Engineer: An arginine stands out at this site on Head protein, our target, lying on a strand with a threonine and a loop tyrosine nearby. The binder is a 90-residue minibinder.

The target sequence is: MAKKLKVVIVTPQIEKNLSWVALQGTNDIYGHKYLLTDDGKKHEIIGRATQSVEANKKKIVDLLIKGKFDYSSAELV

The starting binder is: GLIFDLEEIRESFVEFLDDLFDFVPERDREEARRLFEGVLEEVRNNPSIFNASPIVPRPIKLPSARIYAVFRAVGGRVYLKELVAIRPEN

Computed backbone of the complex, before any changes:
């Protein structure tokens, strides 16, 4: 069972139809291609930022996905 | 002007690029470093880019990904804050 993670903040990039999604609860982001949401949709991860020491300590990762993201949680898959 | 610790900045770039192995394969790392040197020289020669914001992203276009080198000016010194990687648009 994949772990459901909290969405801390979503920063839309409306001009590019992209959203930055900040997830809390893991530092393990490698090898995952999608954010899976409760409605069964898979949202492709198309980018990310390198983690600061602060973000790593708080287990917060910033992921870039295509489109809008109106969810409070997601699973890395 | 602004103070650049070039060894520190270059070290940061290598470390951050290593973190992006899922976007930047080993074969593109030398090109990434070469392009970064050009970006770093541009930033050093044009410190006025920080006039509007202390945080300035600069693009590096690779076959494997578009990378942004994000510079930050704090206390008269310039640091490499982070890299951002985005897959090429298709």
């Amino acid at each position: 069972m994949a772990k459901k993670l909290k969405v801390v903040i979503v920063t839309p990039q409306i001009e590019k139809n992209l959203s930055w999604v900040a997830l809390q609860g893991t530092n393990d982001i490698y090898g995952h291609k999608y954010l899976l949401t409760d409605d069964g949709k898979k949202h492709e991860i198309i980018g990310r930022a390198t983690q600061s020491v602060e973000a790593n300590k708080k287990k917060i990762v910033d992921l870039l996905i295509k489109g809008k993201f109106d969810y409070s949680s997601a699973e890395l898959v | 002007g602004l103070i650049f610790d070039l060894e520190e900045i270059r070290e940061s770039f290598v470390e951050f690029l290593d973190d992006l192995f899922d976007f930047v394969p080993e074969r593109d790392r030398e090109e990434a470093r070469r392009l970064f040197e050009g970006v770093l020289e541009e930033v050093r020669n044009n410190p006025s880019i920080f006039n509007a914001s202390p945080i300035v992203p600069r693009p590096i276009k690779l076959p494997s990904a578009r990378i942004y080198a994000v510079f930050r000016a704090v206390g008269g010194r310039v640091y490499l804050k982070e890299l951002v990687a985005i897959r090429p648009e298709n």

How do they meet?

Analyst: All the structures and outcomes here are computed, and none has been tested experimentally. That arginine is target Arg48. The binder's first helix lies against it and against target Tyr30 and Thr50. The binder's third strand and the following loop form backbone hydrogen bonds with target Ile46, Arg48 and Thr50. This design is our reference until a mutant outranks it.

Engineer: What happens on changing binder phenylalanine 16 to aspartate, in the first helix?

Analyst: The edit is predicted to be deleterious. Phe16 rests against target Thr50, while the mutant has no reliable placement on the target. Losing the ring's nonpolar contact may loosen the helix in this design, but that is an inference.

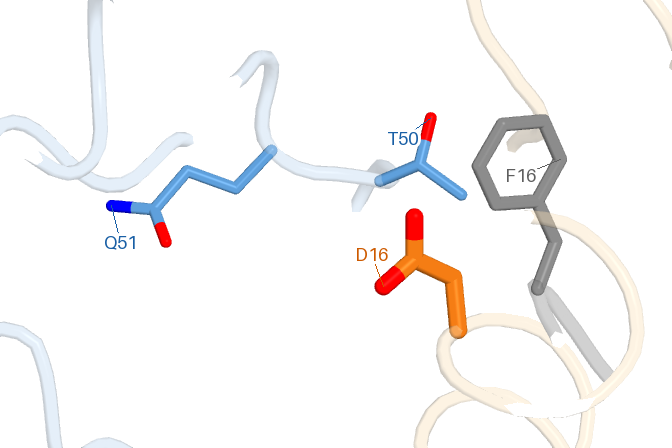
Binder phenylalanine 16 to aspartate, with the old side chain in gray, the new one in orange, and target Thr50 and Gln51 in blue. These views use one predicted model apiece and draw its polar contacts as dashes; the discussion ignores those that don't recur across predictions.

Engineer: And binder leucine 20 to lysine, one turn along?

Analyst: Computed binding goes down sharply. Leu20 sits against target Arg48 and Thr50, and with lysine the complex becomes uncertain. A plausible reason is that a positive charge replaces a hydrophobic side chain right beside the target's positive arginine.

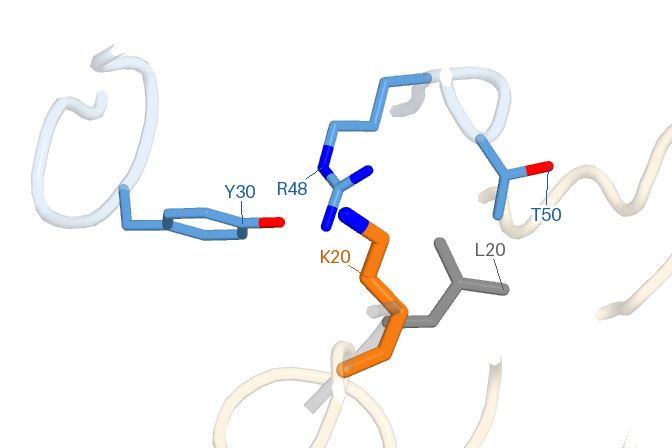
Binder leucine 20 to lysine, overlaid on the reference pose, with target Tyr30, Arg48 and Thr50.

Engineer: In the loop after the third strand, what about binder arginine 87 to tryptophan?

Analyst: That is predicted to be strongly deleterious. Arg87 pairs its backbone with that of target Ile46 and also lies against that residue. The mutant gives no trustworthy arrangement to inspect. A broad, rigid ring may fit poorly where a slender, flexible chain lies.

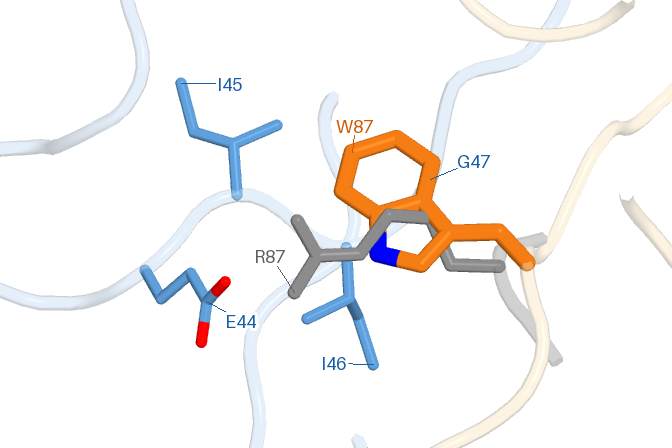
Binder arginine 87 to tryptophan, beside target Glu44, Ile45, Ile46 and Gly47.

Engineer: Back on the helix, how does binder aspartate 22 to tyrosine fare?

Analyst: Computed binding goes down. Asp22 touches target Tyr30 and forms a salt bridge with target Arg48. The mutant's position is uncertain, but an uncharged tyrosine cannot keep that bridge, and its bulk may be a further cost.

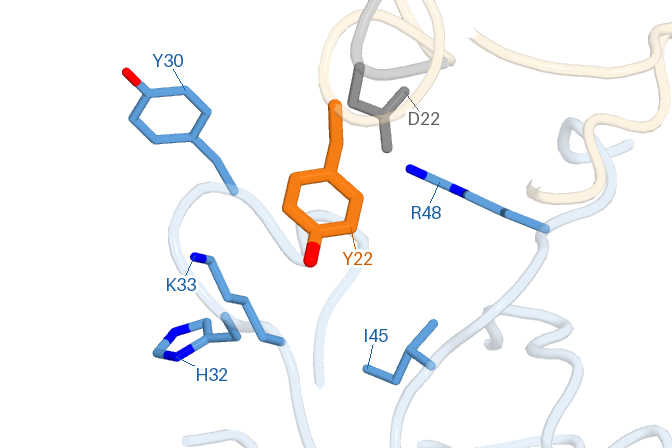
Binder aspartate 22 to tyrosine, among target Tyr30, His32, Lys33, Ile45 and Arg48.

Engineer: Suppose the edit is binder arginine 87 to isoleucine.

Analyst: Computed binding falls steeply. The reference's contacts with target Ile46 give way to an unsettled complex. Both tryptophan and isoleucine remove a long, positively charged side chain, so charge or flexibility may matter here, though the contact with Ile46 alone does not explain so large a loss.

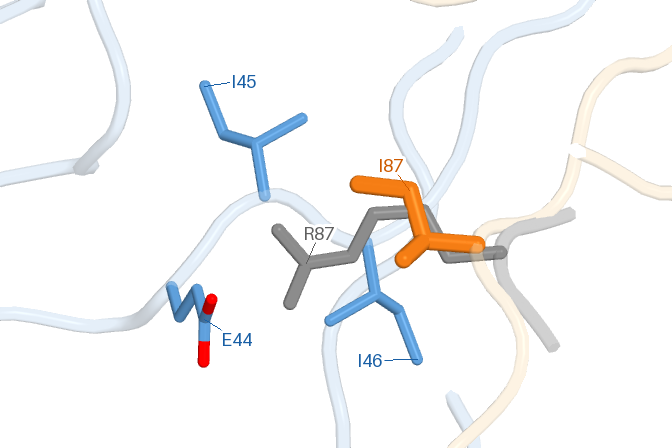
Binder arginine 87 to isoleucine, with target Glu44, Ile45 and Ile46.

Engineer: What does binder phenylalanine 21 to arginine do in the first helix?

Analyst: It is predicted to be beneficial, and this mutant becomes the reference. Phe21 leans on target Tyr30, and so does Arg21, so the contacts do not explain the gain. In general, arginine can lie along an aromatic ring while tolerating water better than phenylalanine, which may suit this spot.

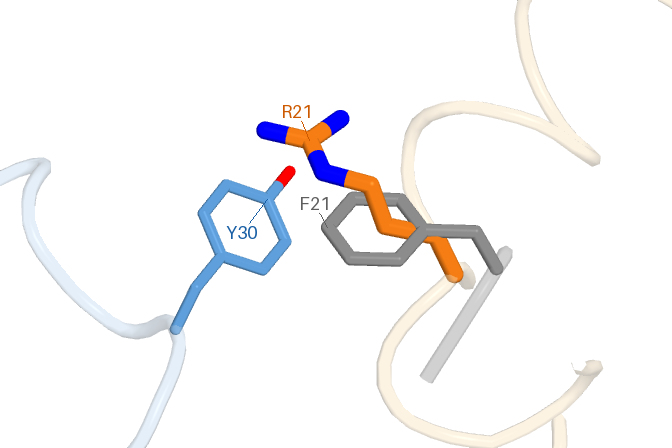
Binder phenylalanine 21 to arginine, next to target Tyr30.

Engineer: From there, what about binder arginine 21 to valine?

Analyst: Computed binding drops, so Arg21 stays. Valine still touches target Tyr30, as phenylalanine and arginine do, so touching the ring is evidently not the whole story. A long, charged side chain may suit this position better than either hydrophobic one.

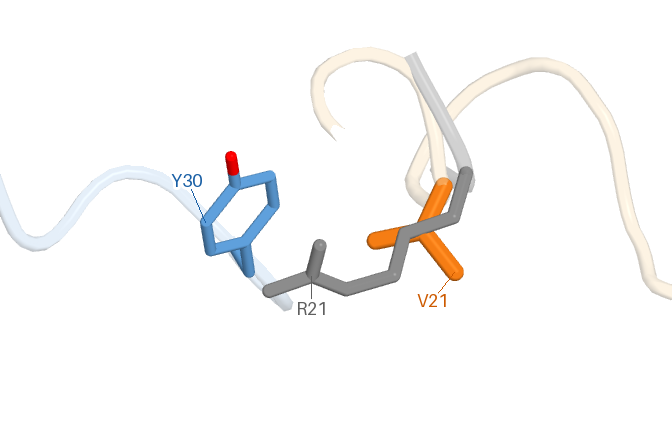
Binder arginine 21 to valine, with target Tyr30.

Engineer: How about binder aspartate 19 to serine, on the same helix?

Analyst: The mutant is predicted to be strongly deleterious. Asp19 hydrogen-bonds through its backbone to target Tyr30 and Arg48. Its side chain bonds to Tyr30 and the backbone of target Gln51, forms a salt bridge with Arg48, and touches target Thr50. With serine, no dependable pose emerges. It is probably too short to span that polar network.

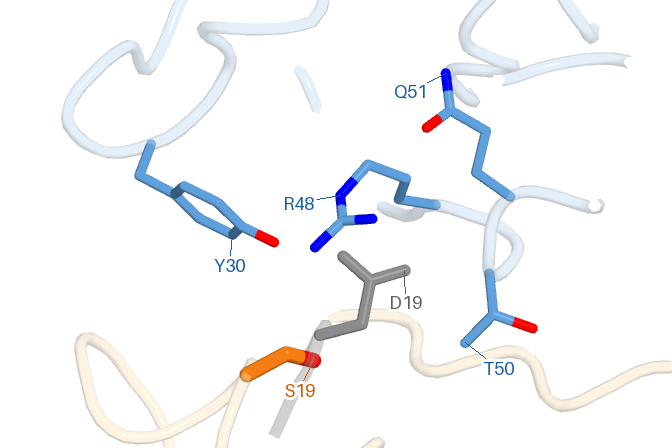
Binder aspartate 19 to serine, superimposed on the reference pose, with target Tyr30, Arg48, Thr50 and Gln51.

Engineer: And binder aspartate 22 to asparagine?

Analyst: Computed binding goes down. Asn22 keeps the contact with target Tyr30 and hydrogen-bonds to the backbone of target Ile29, Gly31 and His32, while binder Arg21 gains a salt bridge with target Asp28. However, position 22 loses its bridge to target Arg48, and binder Asp19 loses both its own bridge and its hydrogen bonds to Tyr30. The new loop contacts apparently do not repay those losses.

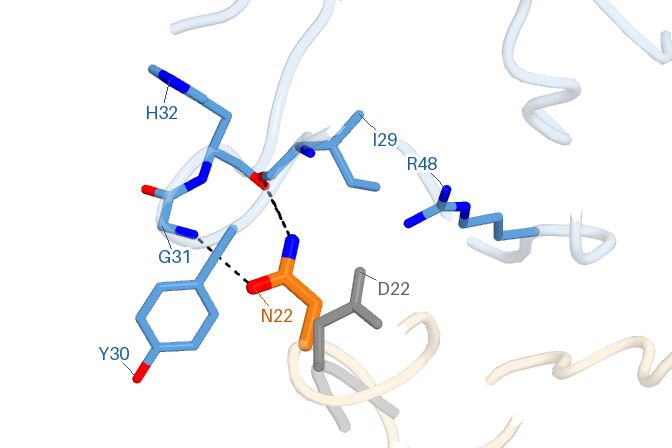
Binder aspartate 22 to asparagine, among target Ile29, Tyr30, Gly31, His32 and Arg48.

Engineer: What does binder phenylalanine 16 to aspartate do in the current reference?

Analyst: Here it is predicted to be beneficial, and Asp16 is carried forward with Arg21. Aspartate keeps the contact that phenylalanine makes with target Thr50 and adds a hydrogen bond to it. The same edit is deleterious in the starting design, which differs only at position 21. Perhaps Arg21 settles the helix enough for a small polar residue to use the threonine's hydroxyl.

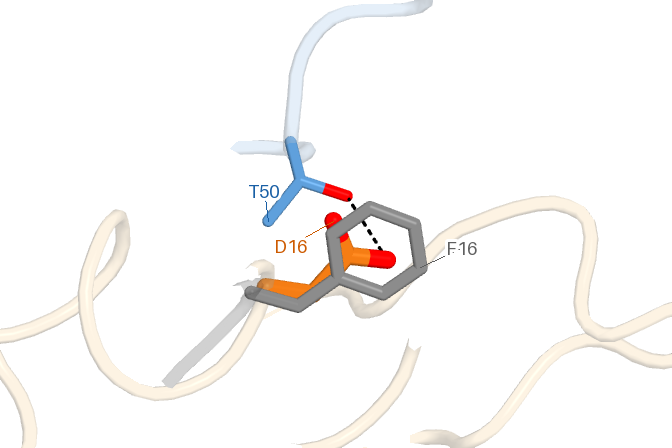
Binder phenylalanine 16 to aspartate, beside target Thr50.

Engineer: On the third strand, what comes of binder isoleucine 86 to arginine?

Analyst: It is predicted to be deleterious. Both side chains reach target Leu64, but a leucine probably favors a compact hydrophobic partner over a charged one. The hydrogen bond from binder Asp16 to target Thr50 also disappears, suggesting that the effect spreads to the helix.

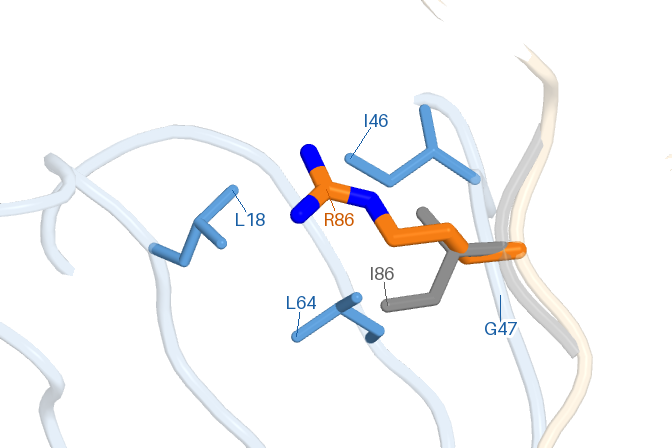
Binder isoleucine 86 to arginine, with target Leu18, Ile46, Gly47 and Leu64.

Engineer: How about binder aspartate 19 to glutamine?

Analyst: Computed binding goes up, making this the new reference. Gln19 gives up the salt bridge with target Arg48 and the side-chain bond to target Tyr30, but keeps its backbone bonds to both and its contact with target Thr50. It also lies against target Gln51 and hydrogen-bonds to that residue's backbone. A negative charge is therefore dispensable here in this design.

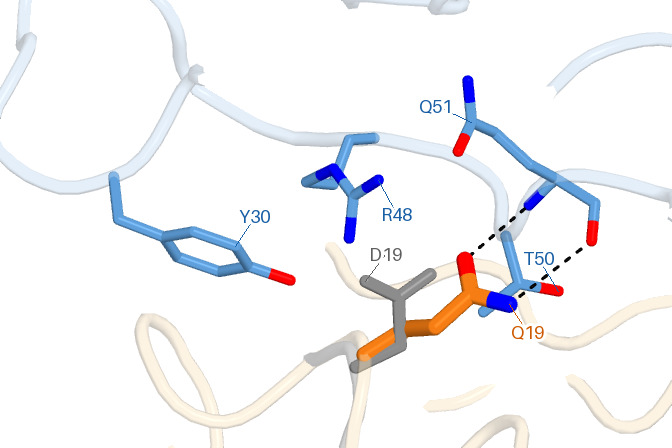
Binder aspartate 19 to glutamine, with target Tyr30, Arg48, Thr50 and Gln51.

Engineer: And binder glutamine 19 to asparagine?

Analyst: That edit is predicted to be neutral, so Gln19 remains. Asn19 retains the backbone bonds and the contact with target Thr50, and trades the contacts with target Gln51 for a side-chain hydrogen bond to target Arg48. Since either amide serves, reaching Gln51 is unlikely to be the only way to improve on aspartate.

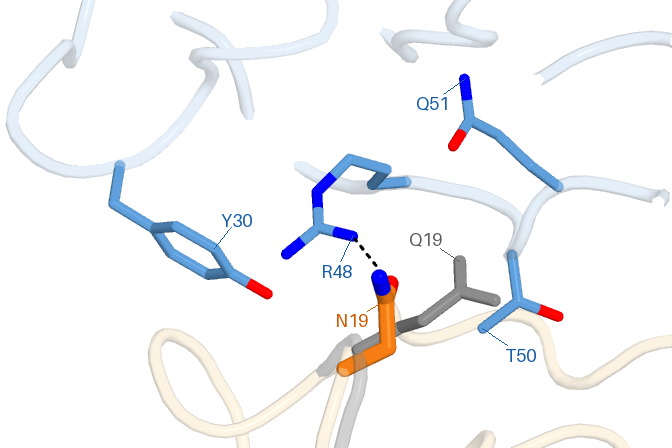
Binder glutamine 19 to asparagine, near target Tyr30, Arg48, Thr50 and Gln51.

Engineer: What follows from binder aspartate 16 to asparagine?

Analyst: Computed binding is essentially unchanged, and the reference keeps Asp16. Both residues touch target Thr50 and hydrogen-bond to it, which suggests that size and hydrogen bonding matter more here than charge.

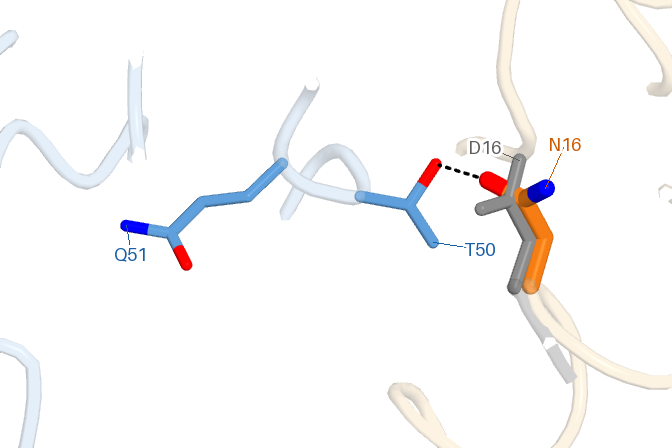
Binder aspartate 16 to asparagine, beside target Thr50 and Gln51.

Engineer: What about binder aspartate 22 to leucine?

Analyst: Leucine is predicted to be deleterious. In this reference Asp22 touches target Tyr30 without bridging to target Arg48, whereas Leu22 touches target Ile29. Binder Gln19 gains a hydrogen bond to Arg48 but loses its backbone bond to Tyr30 and its packing against target Gln51. Binder Arg21 gains a salt bridge with target Asp28. As with asparagine at position 22, the helix seems to shift at the expense of residue 19's hold on Tyr30.

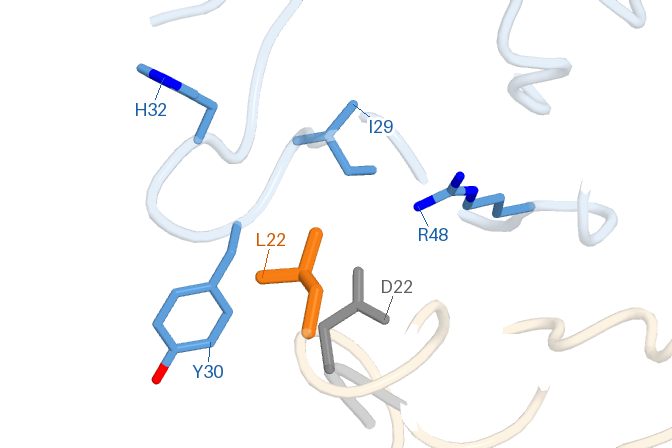
Binder aspartate 22 to leucine, among target Ile29, Tyr30, His32 and Arg48.

Engineer: And binder leucine 83 to phenylalanine, on the third strand?

Analyst: It is predicted to be neutral, and Leu83 stays. Either residue bonds to target Thr50 through its own backbone, which may be why the side chain makes little difference. Hydrogen bonds appear from binder Gln19 to target Arg48 and from binder Asp22 to the backbone of target Gly31, without a clear benefit.

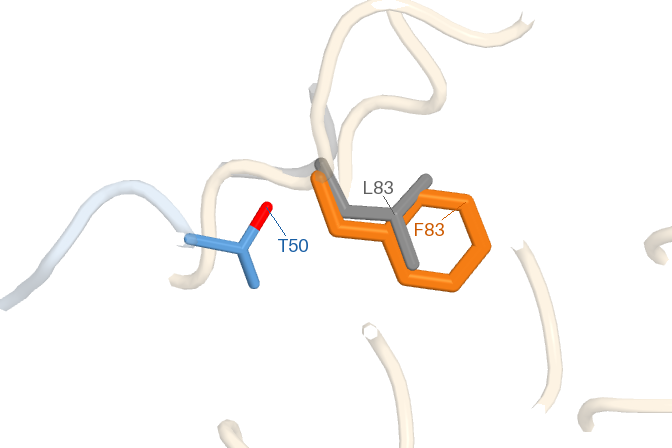
Binder leucine 83 to phenylalanine, next to target Thr50.

Engineer: Which design ranks best overall?

Analyst: The one combining phenylalanine 21 to arginine, phenylalanine 16 to aspartate and aspartate 19 to glutamine. Its computed binding is far better than the starting design's, and its interface is predicted with confidence.

Its sequence is: GLIFDLEEIRESFVEDLDQLRDFVPERDREEARRLFEGVLEEVRNNPSIFNASPIVPRPIKLPSARIYAVFRAVGGRVYLKELVAIRPEN

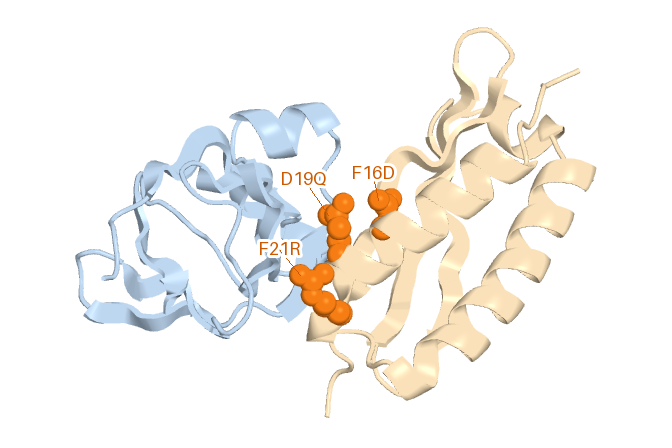
The whole final complex, with the target in pale blue, the binder in pale orange, and the side chains that differ from the start as orange spheres.

Engineer: So what does this target want from a binder?

Analyst: The predictions favor a strand paired with the target's strand, and a helix alongside. Binder Leu83, Ala85 and Arg87 supply backbone bonds to target Thr50, Arg48 and Ile46. Hydrophobic side chains flank that pairing: binder Val84 on target Trp20 and Ala49, binder Ile86 on target Leu64, binder Leu20 on target Thr50, and binder Phe23 across target Ile46 to Arg48. Binder Glu89 adds a salt bridge with target Lys66, though no mutant tests binder positions 23, 84, 85 or 89.

On the helix, they favor arginine at 21 and aspartate at 22, both against target Tyr30. With Arg21 present, position 16 does best with aspartate or asparagine bonding to target Thr50, and position 19 with glutamine or asparagine. On the strand, position 83 accepts leucine or phenylalanine.

They disfavor positive charge at binder positions 20 and 86, serine at 19, phenylalanine or valine at 21, tryptophan or isoleucine at 87, and tyrosine, asparagine or leucine at 22. Each preference is best read in the context of its neighbors, since aspartate at 16 lowers computed binding alongside Phe21 and raises it alongside Arg21.